# A helical minibinder against a SnoaL-like protein

The starting design was a 78-residue helical minibinder that laid its second, third and fourth helices against a bacterial SnoaL-like domain-containing protein.

Target sequence: MTPTAIALSLHRALEAGRSGDELRRYFAPDAVTVEHPNLVRPTGGRLALAEMLAASVAGAGLLAGQKYDVHAAVEAGATAILRLTWTGVIARDTGPYRAGDELVAHIAQFVETADGLITSIETFDCYEPMPSS

Starting binder: MKENLTEEDVREVYEKLSEEEKRVLERFLEIFGIEALKYAVKRAADEEGLESVKKVFLPNFTKEEVKIFERILQKLRR

Here is the predicted structure of the unmutated complex.
């Protein structure tokens, strides 16, 4: 599988509501993810595999649904660079959010692979303004 | 040790919790839902798993709420 195809497979799994251990198969055991500071996560984060899988469960719990709309992808060897828009719908009233609120981020996603597995994901997330509540 | 935590298991533990513990568990469930709780209980079996749960789910919980949640996880594990 190409790096782009692997990244798209992960997107489809997330859109289908897969999370936690269901996602382990996409990643090398030493995989890391880096989310740079953004409106939703002001300090960003660097997560090892176990933390990333936990984050996918947290996301699945918060969201009624999510969608990845890829606009462009560029490959260089084992690297895929995707320009996409992510949309997430909030599942329940919680904190500043209300059920049905839509979060929108325009994302640059850098995916590194080895042996058909993701070894890293790095994202730069540009969120649209948050819904008022 | 149970391999699969059920909603009934959670309810039995919940009914025995203090009011403060109930508030913390209810806040977690309101944000993340029951499946996230089951996952957190499963991951809390070792120190690495527990630390990942705290880092990912509880960054906006107070230190006291985190300690309470850890006790709830231990009660749900046994």
């Amino acid at each position: 599988m190409t790096p782009t195809a692997i990244a798209l497979s992960l997107h489809r799994a997330l859109e289908a509501g897969r999370s936690g251990d269901e996602l382990r198969r996409y990643f090398a055991p030493d995989a890391v993810t880096v989310e740079h500071p953004n409106l939703v996560r002001p300090t960003g984060g660097r997560l090892a595999l176990a933390e990333m899988l936990a984050a996918s469960v947290a996301g699945a719990g918060l969201l009624a649904g999510q969608k990845y709309d890829v606009h462009a992808a560029v490959e260089a060897g084992a690297t895929a660079i995707l320009r996409l828009t992510w949309t997430g719908v909030i599942a329940r009233d919680t904190g500043p959010y209300r059920a049905g609120d839509e979060l929108v981020a325009h994302i640059a996603q850098f995916v590194e692979t080895a042996d058909g597995l993701i070894t890293s994901i790095e994202t730069f997330d540009c969120y649209e303004p948050m819904p008022s509540s | 040790m149970k391999e699969n935590l059920t909603e009934e298991d959670v309810r039995e533990v919940y009914e025995k919790l203090s009011e403060e513990e109930k508030r913390v568990l209810e806040r977690f469930l309101e944000i993340f839902g029951i499946e996230a709780l089951k996952y957190a209980v499963k991951r809390a079996a070792d120190e690495e798993g527990l630390e990942s749960v705290k880092k990912v789910f509880l960054p906006n919980f107070t230190k006291e709420e985190v300690k309470i949640f850890e006790r709830i996880l231990q009660k749900l594990r046994r």

At the center of the site, a target helix presented Ala54, Ala55, Val57 and Ala58, a hydrophobic patch covered by binder Phe32, Tyr39, Val56 and Phe57. Polar contacts surrounded it. Binder Lys42 and Lys55 formed salt bridges with target Asp21 and Glu51, respectively, while the backbone of binder Glu30 and Ile31 hydrogen-bonded to Arg92 in a target loop.

Nothing was measured in a laboratory; every structure and outcome came from computational prediction. Each mutant was made from, and compared with, the current lead, the best design at that point.

## 1. Phenylalanine 32 to tyrosine

Changing binder phenylalanine 32 to tyrosine, in helix 2, was disfavored by the calculation. Both rings rested on target Ala58, so the contacts did not explain the cost of the added hydroxyl. The starting design remained the current lead.

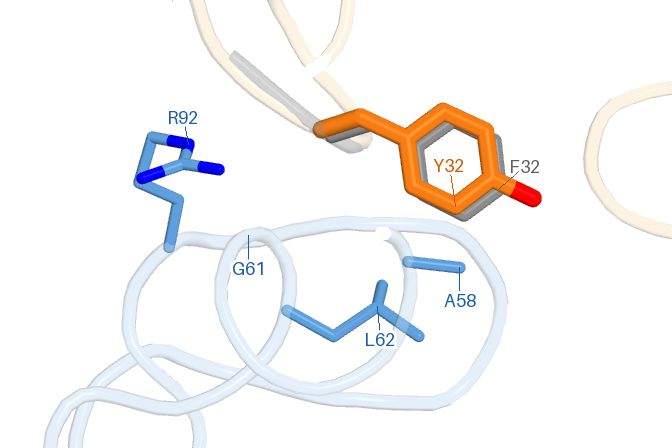
Phenylalanine 32 (gray) to tyrosine (orange), with target Ala58, Gly61, Leu62 and Arg92 in blue. Throughout, dashed lines are the polar contacts of just the one model drawn; the description keeps to bonds found in a majority of the models.

## 2. Glutamate 30 to asparagine

The substitution of glutamate 30 to asparagine made the design more likely to bind, by the model. This helix 2 residue kept its backbone hydrogen bond to target Arg92 and added one to the backbone of target Asp93. A shorter, neutral amide may have suited the neighborhood of that aspartate better than a carboxylate. The mutant became the current lead.

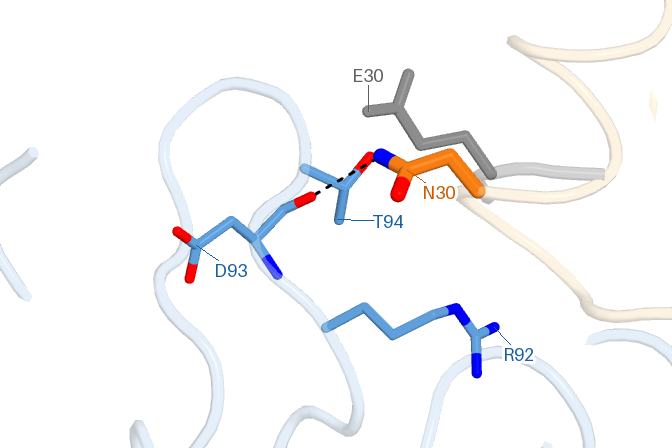
Glutamate 30 to asparagine, beside target Arg92, Asp93 and Thr94.

## 3. Substitutions at 29, 30, 39 and 57

Together, leucine 29 to glutamate, asparagine 30 to threonine, tyrosine 39 to isoleucine and phenylalanine 57 to valine were strongly disfavored by the calculation. In the current lead, the first two positions lay by target Arg92, while the two rings covered target Ala54, Val57 and Ala58. The mutant could not be placed reliably and was dropped. Smaller side chains may have left the patch poorly covered, but no single substitution could be blamed.

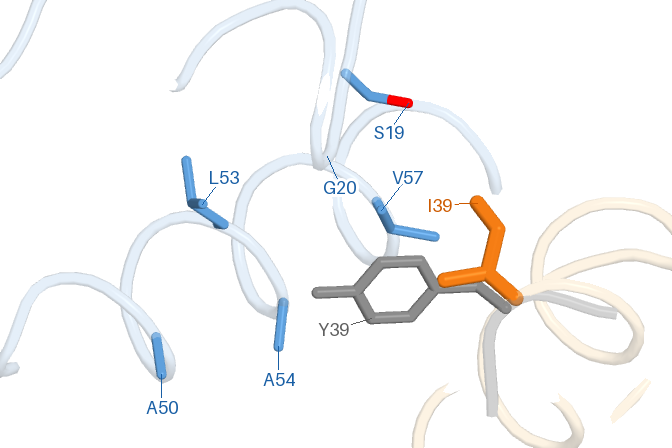
Tyrosine 39 to isoleucine, overlaid on the earlier pose near target Gly20, Ala54 and Val57.

## 4. Lysine 55 to glycine

With lysine 55 changed to glycine, the design was much less likely to bind, by the model. From helix 4, the lysine had paired with target Glu51, lain against Leu47 and hydrogen-bonded to the backbone of Arg46. The mutant sat differently, its glycine only grazing target Arg12. Removing the side chain probably removed an anchor, and glycine may also have loosened the helix. Lys55 was retained.

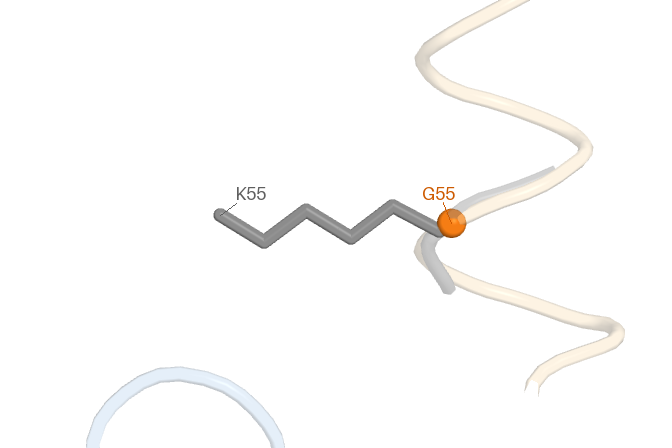
Lysine 55 to glycine, with the old binder overlaid on the new pose and no target residue near enough to draw.

## 5. Arginine 43 to isoleucine

The calculation favored arginine 43 to isoleucine, in helix 3. Direct contact was marginal in both cases, arginine brushing target Ala50 and isoleucine Ala54, but binder Tyr39 regained its original packing against target Gly20. Isoleucine may have helped seat that ring, or relieved repulsion from target Arg24, which had been near binder Arg43 in the starting design. Ile43 joined Asn30 in the current lead.

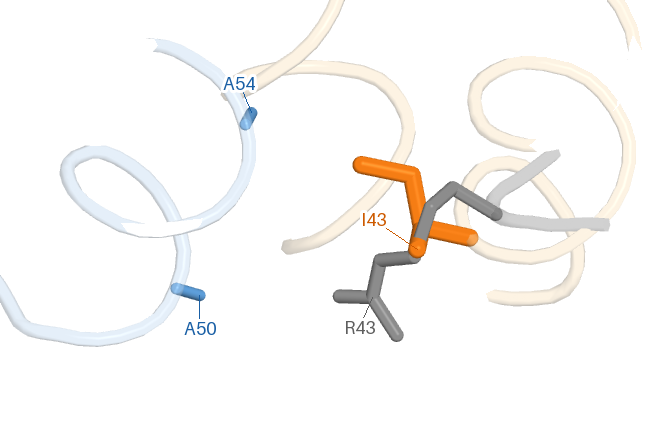
Arginine 43 to isoleucine, with target Ala50 and Ala54.

## 6. Serine 52 to tyrosine

Serine 52 to tyrosine was heavily disfavored by the calculation. The serine, in helix 4, had sat against target Glu51. In the mutant the binder moved, and the tyrosine met target Met1 and hydrogen-bonded to Ser9. The original arrangement may have lacked room for so large a ring, and the substitution was not kept.

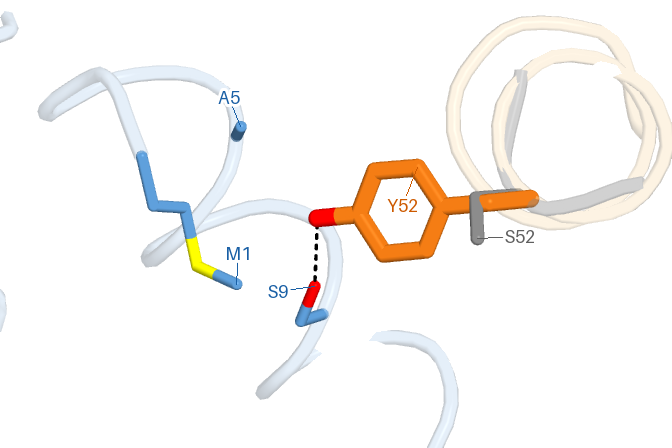
Serine 52 to tyrosine, with the old binder overlaid on the new pose beside target Met1, Ala5 and Ser9.

## 7. Substitutions at 32, 33, 55 and 56

A mutant combining phenylalanine 32 to alanine, glycine 33 to glutamate, lysine 55 to tryptophan and valine 56 to phenylalanine was far less likely to bind, by the model. No dependable complex emerged. The changes removed the ring on target Ala58, put charge in a binder loop near target Arg92, gave up the salt bridge to target Glu51 and added bulk facing target Ala54 and Ala55. Any of these could have contributed, and the current lead stood.

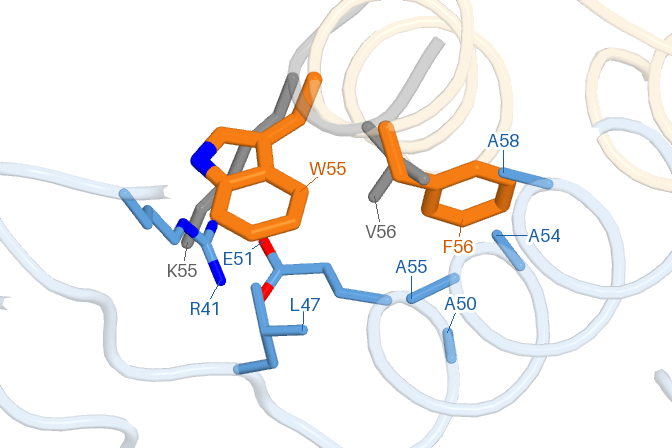
Lysine 55 to tryptophan and valine 56 to phenylalanine, overlaid on the earlier pose near target Leu47, Glu51, Ala54 and Ala55.

## 8. Phenylalanine 32 to tyrosine in a new background

Repeated alongside Asn30 and Ile43, phenylalanine 32 to tyrosine was neither favored nor disfavored by the calculation. Either ring again lay on target Ala58, and Phe32 stayed. The contrast with the first mutant suggested some dependence on the surrounding sequence, though this contact offered no explanation.

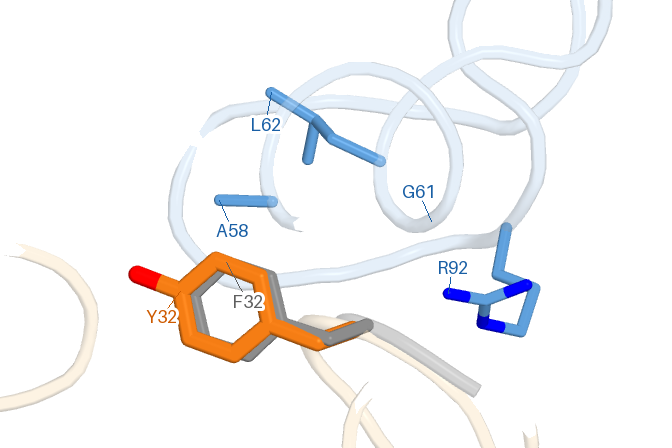
Phenylalanine 32 to tyrosine, near target Ala58, Gly61, Leu62 and Arg92.

## 9. Substitutions at 29, 30, 31 and 32

The calculation strongly disfavored the combination of leucine 29 to lysine, asparagine 30 to aspartate, isoleucine 31 to methionine and phenylalanine 32 to aspartate. This end of helix 2 had engaged target Arg92, Asp93 and Ala58, and once it was rewritten the binder's position became uncertain. A carboxylate facing hydrophobic Ala58 was one plausible liability, although it was never tested alone. None of the four was kept.

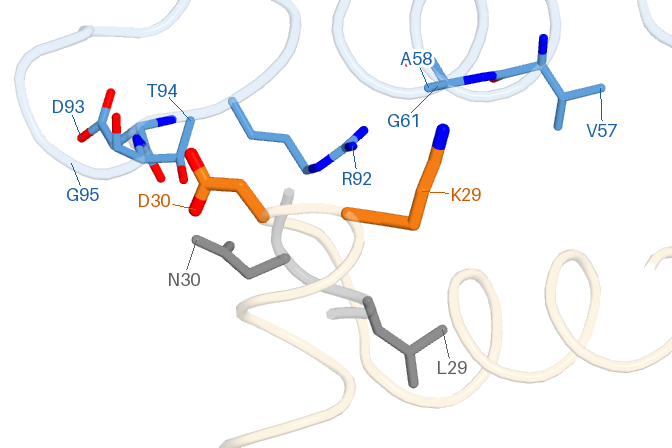
Asparagine 30 to aspartate and leucine 29 to lysine, overlaid on the earlier pose near target Ala58, Arg92 and Asp93.

## 10. Substitutions at 30, 31, 32 and 56

Asparagine 30 to glycine, isoleucine 31 to tryptophan, phenylalanine 32 to tyrosine and valine 56 to phenylalanine left the design much less likely to bind, by the model. The backbone bonds to target Arg92 survived, and the tryptophan spread across target Leu62 and Thr94 through Tyr97. In helix 4, however, Phe56 traded target Ala54 for Leu47, binder Lys55 lost its hold on target Arg46 and Leu47, and binder Ser52 left target Glu51. Those losses may have outweighed the new packing, and the mutant was set aside.

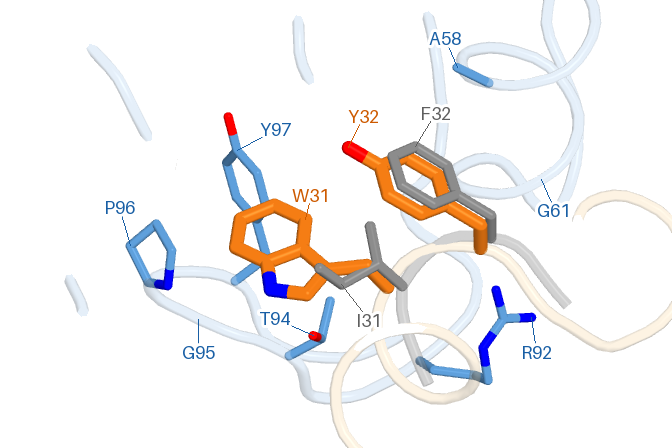
Isoleucine 31 to tryptophan and phenylalanine 32 to tyrosine, with target Ala58, Arg92, Thr94, Pro96 and Tyr97.

## 11. Glutamate 7 to aspartate

After glutamate 7 was changed to aspartate, the design was about as likely to bind as before, by the model. Neither side chain at this helix 1 position made lasting contact with the target, and the charge was conserved. The current lead kept Glu7.

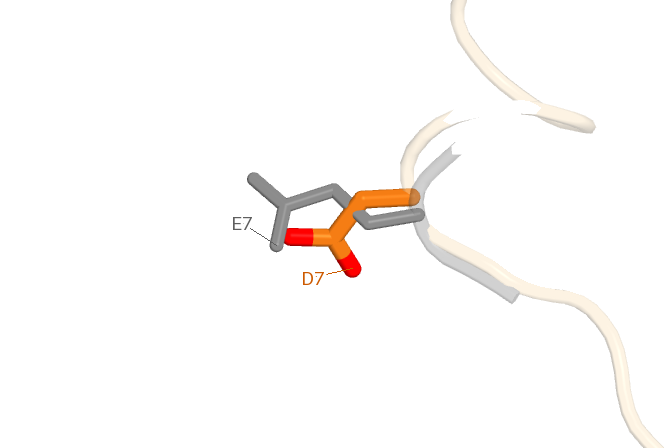
Glutamate 7 to aspartate, with no target residue near enough to draw.

## 12. Valine 56 to tryptophan

Valine 56 to tryptophan was sharply disfavored by the calculation. Valine had fitted against target Glu51, Ala54 and Ala55. Tryptophan left Ala54, reached target Arg41 and Leu47 and hydrogen-bonded to Glu51, while binder Phe32 picked up target Leu62. Yet binder Asn30 and Lys55 lost their bonds to the target backbone, and binder Ser52 lost its packing. As in the tenth mutant, a large ring here appeared to displace its neighbors, so added contacts did not mean a better fit. Val56 stayed.

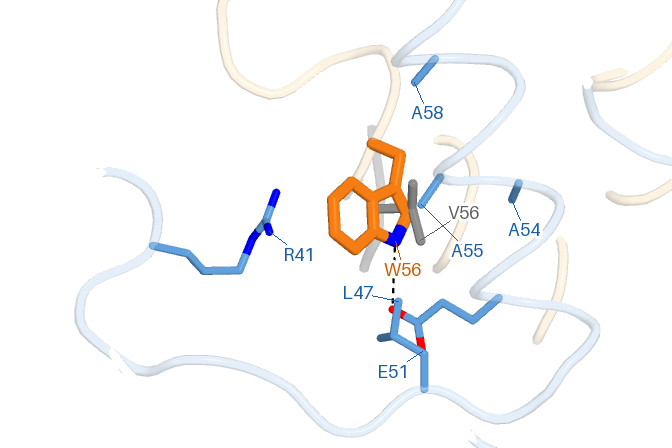
Valine 56 to tryptophan, among target Arg41, Leu47, Glu51, Ala54 and Ala55.

## 13. Substitutions at 1, 32, 41 and 52

Methionine 1 to serine, phenylalanine 32 to tyrosine, valine 41 to alanine and serine 52 to valine were together favored by the calculation. Positions 1 and 41 had no persistent target contact before or after, and the ring at 32 remained on target Ala58. Val52 touched target Ala50 as well as Glu51. That modest extension of packing was a plausible contributor, but no mutant isolated it. All four substitutions entered the current lead.

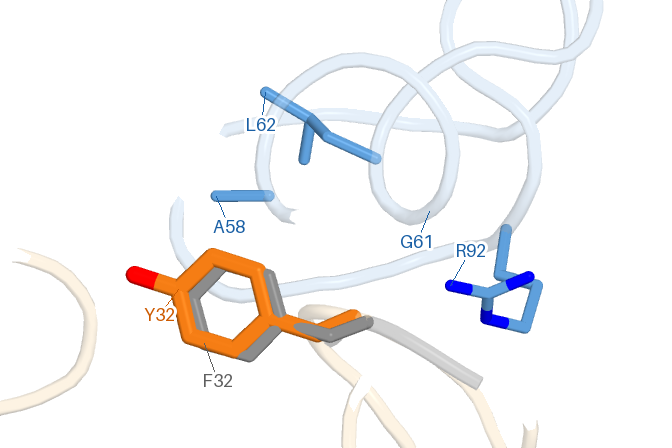
Phenylalanine 32 to tyrosine, shown with target Ala58, Gly61, Leu62 and Arg92.

## 14. Glutamate 19 to proline

The calculation was essentially indifferent to glutamate 19 to proline. Neither residue engaged the target steadily. Proline often disrupts helices, but its place near the beginning of helix 2 may have made it tolerable. It was not carried forward.

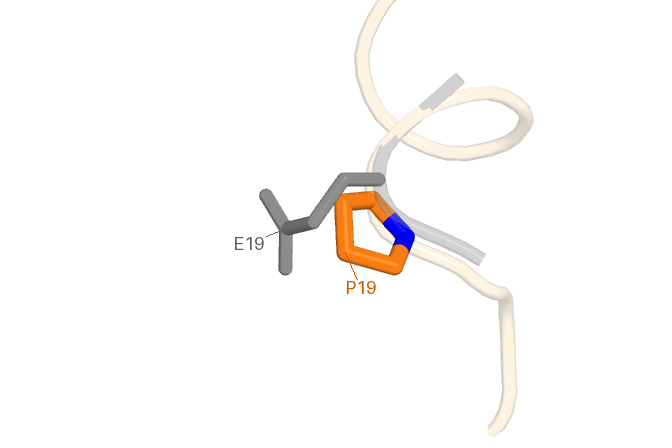
Glutamate 19 to proline, with no target residue within drawing range.

## 15. Tyrosine 39 to isoleucine

On its own, tyrosine 39 to isoleucine made the design far less likely to bind, by the model. From helix 3, tyrosine had spanned target Gly20, Ala54 and Val57, whereas isoleucine reached only Val57. Binder Lys42 lost its salt bridge to target Asp21, and binder Phe57 lost contact with target Ala54. New contacts from binder Tyr32 to target Arg92 and binder Ile43 to target Ala54 evidently did not compensate. The flat ring probably braced this side of the interface, and it was retained.

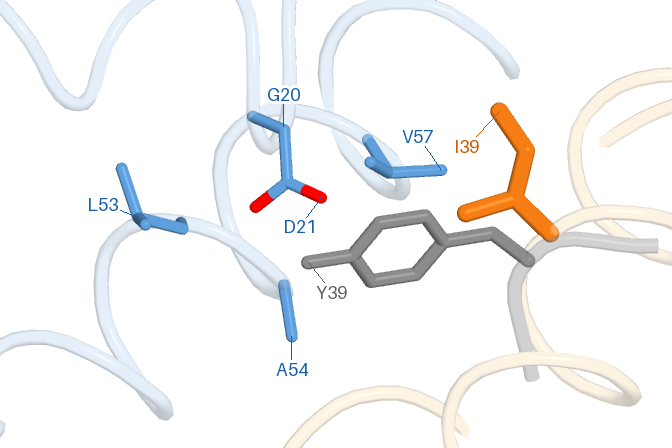
Tyrosine 39 to isoleucine, with target Gly20, Asp21, Leu53, Ala54 and Val57.

## 16. Substitutions at 30, 31, 32 and 57

The combination of asparagine 30 to tyrosine, isoleucine 31 to arginine, tyrosine 32 to tryptophan and phenylalanine 57 to arginine was strongly disfavored by the calculation. The first three positions had held target Arg92 and Ala58, and binder Phe57 had covered target Ala54, Val57 and Ala58. The mutant found no convincing placement and was discarded. Arginine over that nonpolar surface may have been costly, although its effect could not be separated from the others.

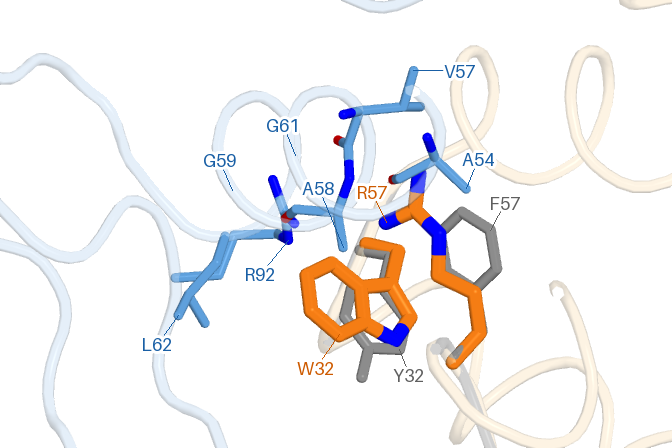
Phenylalanine 57 to arginine and tyrosine 32 to tryptophan, overlaid on the earlier pose near target Ala54, Val57, Ala58 and Leu62.

## The resulting design and the target's preferences

The best design was the thirteenth mutant, which differed from the start by Ser1, Asn30, Tyr32, Ala41, Ile43 and Val52. By the model it was far more likely to bind than the starting design, and its interface was predicted with confidence.

Final binder: SKENLTEEDVREVYEKLSEEEKRVLERFLNIYGIEALKYAAKIAADEEGLEVVKKVFLPNFTKEEVKIFERILQKLRR

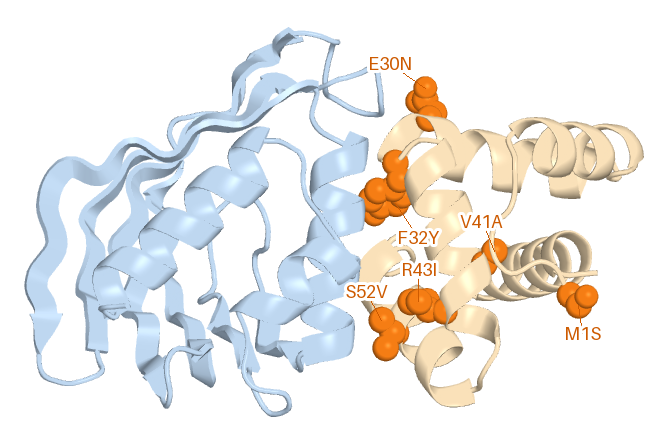
The final complex, with the target pale blue, the binder pale orange and side chains that differ from the start as orange spheres.

The predictions favored aromatic cover for the target's Ala54 to Ala58 patch: tyrosine at binder position 39, phenylalanine at 57 and either at 32, although position 57 was changed only in combinations. Helix 4 fared best with compact residues at 52 and 56, both valines in the end, and with Lys55 reaching target Glu51 and the Arg46 backbone.

At the rim, the favored design kept binder Lys42 paired with target Asp21 and the backbone of binder positions 30 and 31 bonded to target Arg92. Neutral Asn30 and Ile43 were preferred to their charged predecessors, though the asparagine's bond to target Asp93 was absent from the final complex. The predictions argued against large rings at 52 or 56, removing the Lys55 side chain, shrinking Tyr39 and, less certainly, placing charge over the hydrophobic patch.